# A minibinder interface on a Bacillaceae DUF2538 protein

## The starting complex

The starting design is a 91-residue minibinder that lays its strands and loops against a largely helical surface of a DUF2538 family protein from Bacillaceae. All structures and all effects on binding described here are computed rather than measured.

Target sequence: MKMKNKLYFVSEDHKNNYEKMVAKFPSALCDTEYQVACYVSAAPFLFYKFADKLYEFDTPLDWILNWQMKYEPQMEDESDEDYKNRKQEGEAFVNYDLTPSMQQMGEFALNLFNGYKYFNLMNCIGSLDEINYRMFKCALDVRLGYYRGQ

Starting binder sequence: MSPRPVSPASARDLLPRDEDGNAYLRIEFFLLDDGEVEVIVFYVPAADIPRRGRTREATLRSPDGREGTVRLRLYPSPPPFVAARLLSLRR

Binder Phe30 and Leu32 rest on the target's Pro26–Cys30 stretch. Binder Tyr75 and Phe81 meet target Leu65, and the proline-rich loop between them reaches target Tyr116–Tyr118. Around these contacts, binder arginines pair with target acids. Each candidate alters the reference, the best design so far, and is compared with it.

## The charged contacts

The first candidate combines Arg73Glu and Arg85Glu, and the modelled interaction gets much weaker. In the reference, Arg73 hydrogen-bonds to target Asn66 and forms a salt bridge with target Glu89, while Arg85 pairs with target Asp58. The candidate has no reliable placement, plausibly because both glutamates would face like charges.

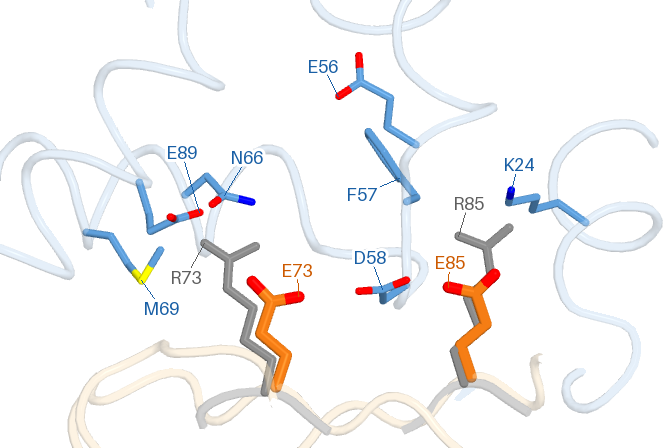
Arg73Glu and Arg85Glu, laid onto the reference pose near target Asp58, Asn66 and Glu89, with old side chains gray, new ones orange and target residues blue. In every panel, a dashed line is a polar contact in that particular model; the text follows the consensus of the predictions, so the two can differ.

Arg12Gln with Ala83Glu is strongly disfavored by the calculation. Arg12 normally pairs with target Glu33 and hydrogen-bonds to the backbone of target Phe113, while Ala83 grazes target Asp58 and Thr59. No dependable pose emerges. Removing a positive charge or adding a negative one near these acids could each be responsible.

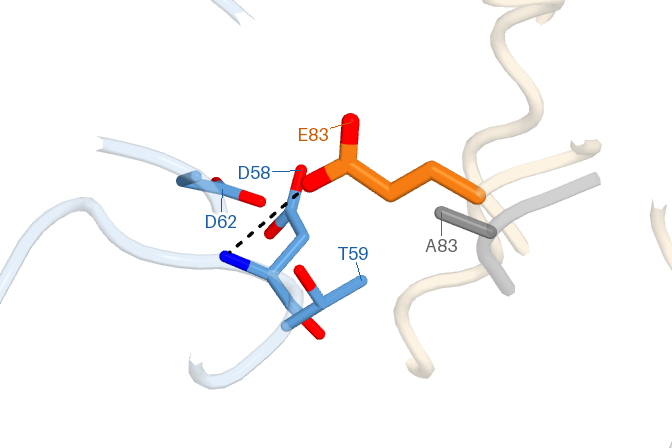
Ala83Glu beside target Asp58, Thr59 and Asp62.

## The Leu65 patch and surrounding loops

With Phe81Ile, the modelled interaction gets stronger. Both side chains, on the binder's sixth strand, pack against target Leu65, Phe113 and Asn114. New hydrogen bonds appear nearby, from binder Tyr75, Ser77 and the Pro79 backbone to target Asn66, Gln68 and Asn114, respectively. The smaller, branched side chain may let the adjoining loop settle closer. This candidate becomes the reference.

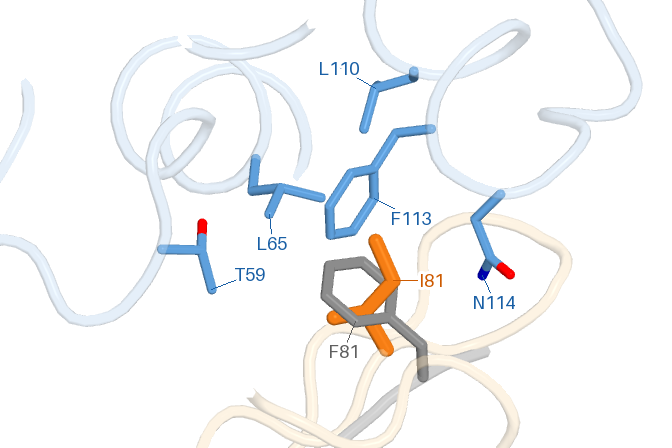
Phe81Ile among target Leu65, Phe113 and Asn114.

Gly53Lys and Leu74Asn together weaken the modelled interaction. Lys53 packs against target Asn85 but finds no salt bridge, and Asn74 gives up leucine's marginal contact with target Met69. Although binder Arg12 picks up its pairing with target Glu33, binder Arg54 and Tyr75 lose their links to target Glu81 and Asn66. The two changes' effects cannot be separated.

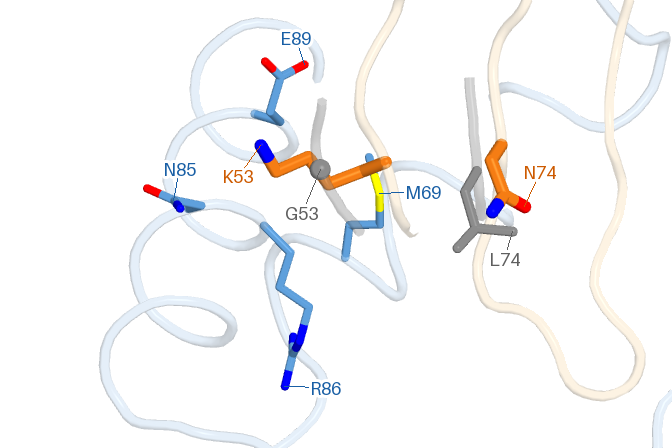
Gly53Lys and Leu74Asn near target Met69, Asn85, Arg86 and Glu89.

The calculation heavily disfavors Arg73Gln with Ile81Met. Glutamine cannot reproduce the salt bridge to target Glu89, and methionine puts a longer, flexible chain against the target's Leu65 patch. The pose is too uncertain to show what either new residue touches.

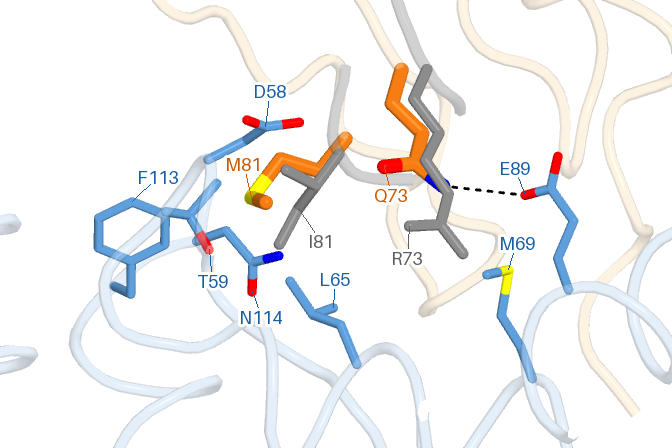
Ile81Met and Arg73Gln, with target Leu65, Met69, Glu89 and Phe113.

Ser2Ala with Ile81Phe gives a weaker modelled interaction. Position 2 has no stable target contact either way. Phenylalanine keeps the same packing partners, but the hydrogen bonds that arrived with isoleucine disappear. This mirrors the earlier result and points to position 81 as the likely cause.

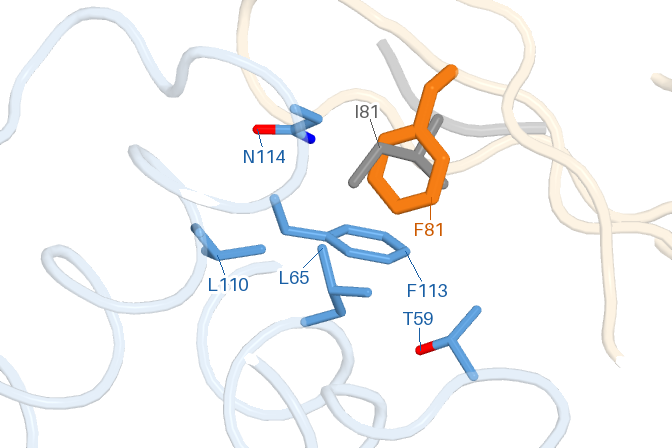
Ile81Phe beside target Leu65, Phe113 and Asn114.

Ser77Ile is disfavored by the calculation. This loop position trades a hydrogen bond to target Gln68 for packing against target Gln68, Glu72, Arg86 and Tyr116. Binder Pro79 also gains packing, while binder Arg54 loses its salt bridge to target Glu81. In this setting, the added packing apparently does not repay the lost polar contacts.

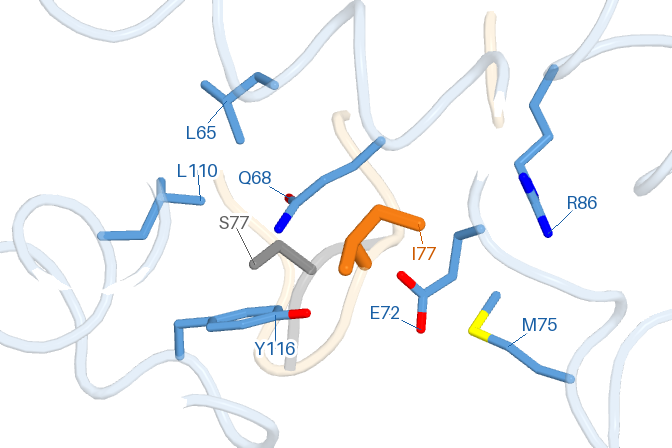
Ser77Ile among target Gln68, Glu72, Arg86 and Tyr116.

For Arg73Phe with Ile81Met, the modelled interaction is weaker. Phe73 rests on target Met69 instead of bonding to target Asn66 and Glu89. Met81 keeps target Leu65 and Phe113 but exchanges Asn114 for Thr59. Binder Ser77 and Pro79 lose their hydrogen bonds, though binder Arg4 gains a salt bridge to target Glu33. Alongside Met81, phenylalanine fares better than glutamine at position 73, perhaps because its packing offers partial compensation.

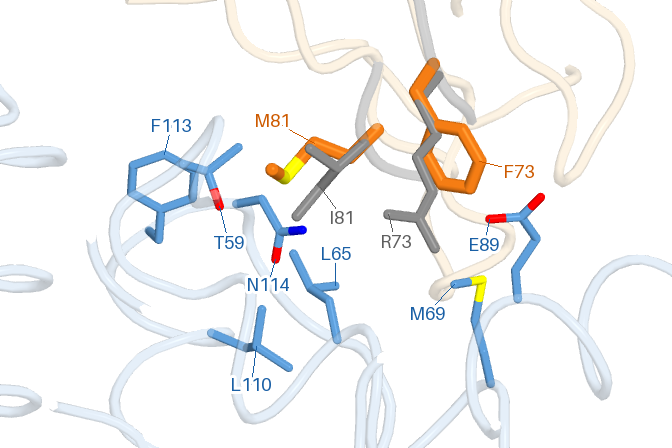
Ile81Met and Arg73Phe near target Thr59, Leu65, Met69 and Phe113.

Arg52Lys with Ile81Glu makes the modelled interaction far weaker. In the reference, loop residue Arg52 pairs with target Asp77 and Glu78, and lysine preserves its charge. The candidate cannot be placed with confidence. A carboxylate against target Leu65 and Phe113 is the likelier difficulty, although neither change is tested alone.

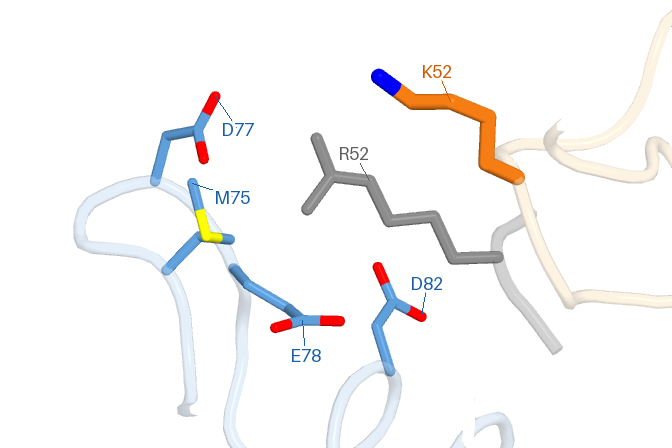
Arg52Lys, laid onto the reference pose, near target Asp77, Glu78 and Asp82.

Ser2Tyr and Pro79Ala together are also strongly disfavored, leaving no trustworthy pose. Ser2 has no lasting target contact, whereas Pro79 packs against target Asn114 and hydrogen-bonds to it through the backbone. Alanine may loosen a loop that proline holds in shape, but an effect of the tyrosine cannot be excluded.

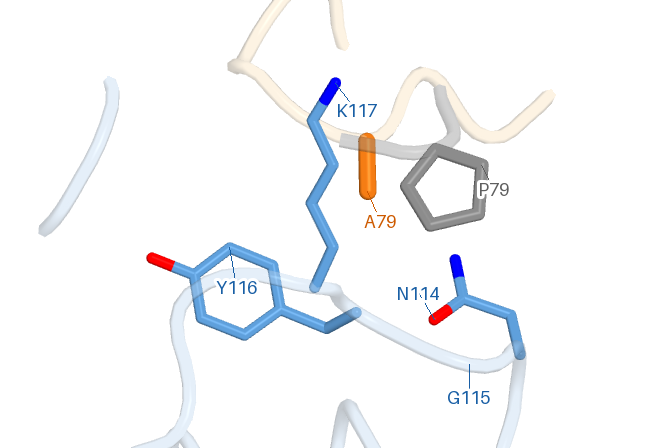
Pro79Ala beside target Asn114, Gly115, Tyr116 and Lys117.

## The Pro26–Cys30 stretch and the interface rim

Pairing Leu32Lys with Arg73Glu sharply weakens the modelled interaction. Leu32 normally packs against target Pro26, a nonpolar contact poorly suited to a charged residue, and Glu73 again reverses the charge facing target Glu89. The binder's position is unresolved, and either change could contribute.

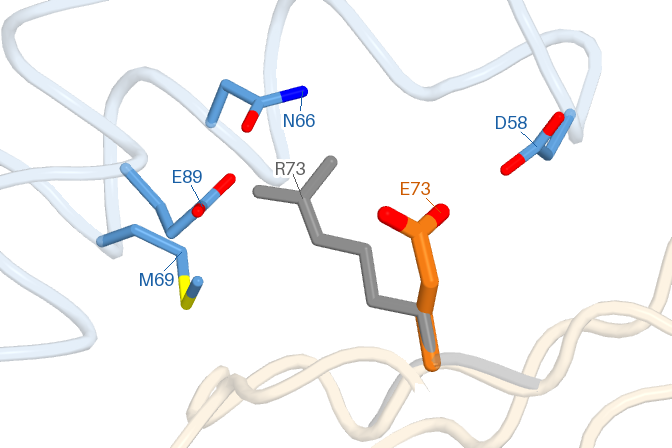
Arg73Glu, laid onto the reference pose, with target Asp58, Asn66 and Glu89.

Phe30His with Val37Ile is favored by the calculation. His30 retains the ring's packing against target Ser27 and Cys30 and adds a hydrogen bond to Ser27. On the neighboring strand, Ile37 reaches target Leu29 and Cys30, where valine made no stable contact. Either gain may help offset binder Ser77's lost hydrogen bond to target Gln68. Both changes enter the reference.

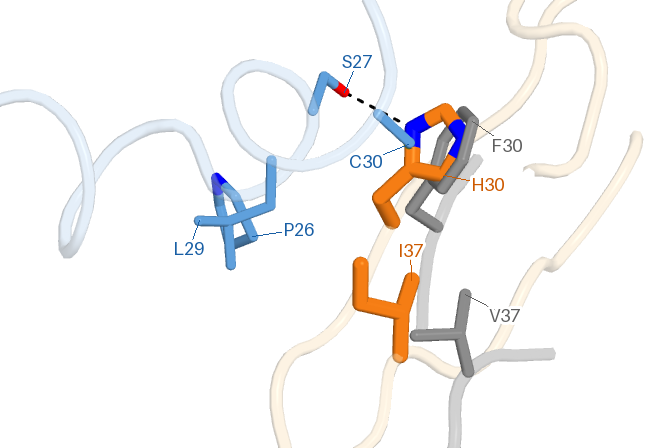
Phe30His and Val37Ile against target Pro26, Ser27, Leu29 and Cys30.

When Arg52Pro accompanies Ser77Ile, the modelled interaction strengthens. Pro52 gives up the salt bridge to target Asp77 and packs against target Asp82 and Arg86, while the backbone of binder Gly53 gains a hydrogen bond to target Glu89. Ile77 packs against target Gln68, Met69, Glu72 and Tyr116, which serine touched lightly at most. Binder Pro78 and Pro79 gain some packing, while Tyr75 and Pro78 shed some.

Ser77Ile alone was disfavored earlier, but this time serine has no hydrogen bond to lose. That difference, the proline, or both may explain the result. The pair is carried forward.

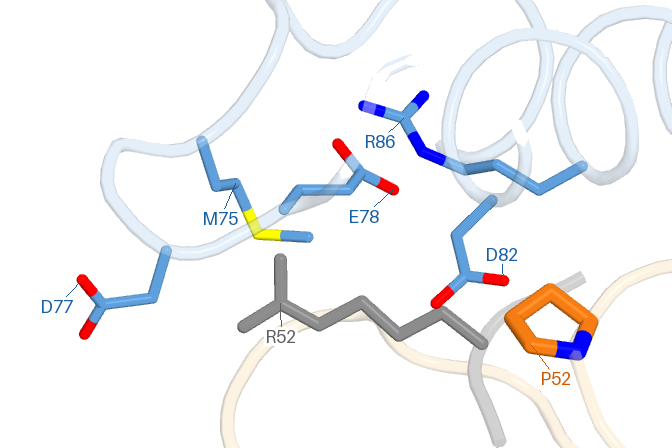
Arg52Pro near target Asp77, Glu78, Asp82 and Arg86.

Arg12Lys leaves the modelled interaction essentially unchanged. Lysine keeps the salt bridge to target Glu33 but loses the backbone hydrogen bond to target Phe113 and the packing on Phe113 and Asn114. Binder Ile77 also loses touch with target Met69. The charge appears to matter more than arginine's extra contacts, and the reference retains Arg12.

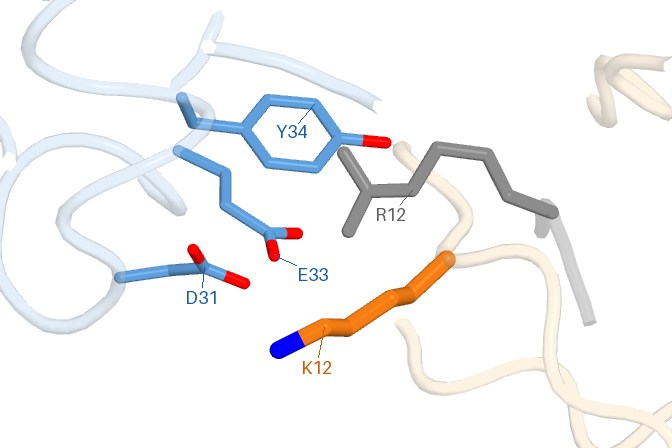
Arg12Lys near target Asp31, Glu33 and Tyr34, with the reference binder laid onto the new pose.

Ile37His with Arg71Lys yields a much weaker modelled interaction. Lys71 preserves the salt bridge to target Asp58, but His37 leaves target Leu29 and only brushes Cys30. Binder His30 loses its hydrogen bond to target Ser27, and binder Arg73 its pairing with target Asp58, while binder Arg54 regains target Glu81. Disruption around position 37 is a plausible cause, though the contacts do not fully explain so large a drop.

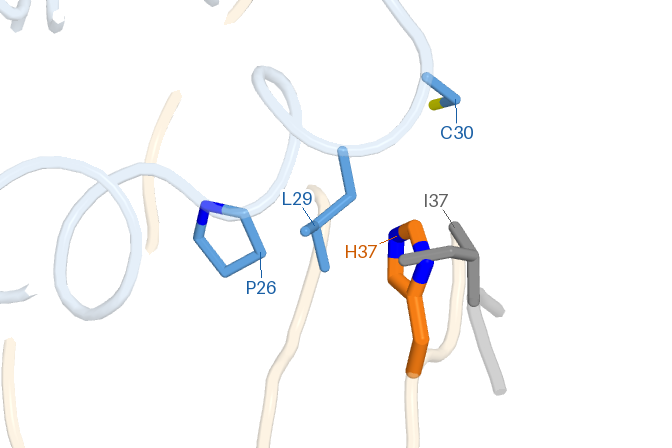
Ile37His beside target Pro26, Leu29 and Cys30.

## The resulting complex

The best design carries Phe30His, Val37Ile, Arg52Pro, Ser77Ile and Phe81Ile. Its interface is confidently modelled, and its predicted interaction is much stronger than that of the starting design.

Final binder sequence: MSPRPVSPASARDLLPRDEDGNAYLRIEFHLLDDGEIEVIVFYVPAADIPRPGRTREATLRSPDGREGTVRLRLYPIPPPIVAARLLSLRR

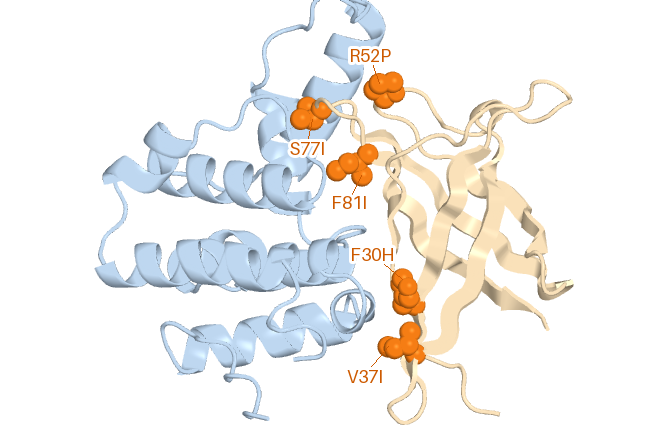
The final complex, with the target pale blue, the binder pale orange and side chains that differ from the start as orange spheres.

## What the target asks of a binder

The predictions favor a nonpolar center bordered by positive charges. Isoleucine suits binder position 81, against target Leu65 and Phe113, better than phenylalanine. Nearby, binder Tyr75 both packs and hydrogen-bonds, and the prolines at 76, 78 and 79 spread along the target from Met69 to Tyr118. Binder Ile77 is favored only in the later setting that includes Pro52.

On the target's Pro26–Cys30 stretch, the favored combination is a hydrogen-bonding ring at binder position 30 and aliphatic side chains at 32 and 37. Binder arginines at 71, 73 and 85 serve target Asp58, with Arg73 also reaching target Glu89. Either arginine or lysine at binder position 12 serves target Glu33.

The calculations argue against acids facing the target's acidic residues, charges on its nonpolar patches, and replacing binder Arg73, Pro79 or Ile37. These cautions rest on paired changes, so the cost of each alone remains uncertain.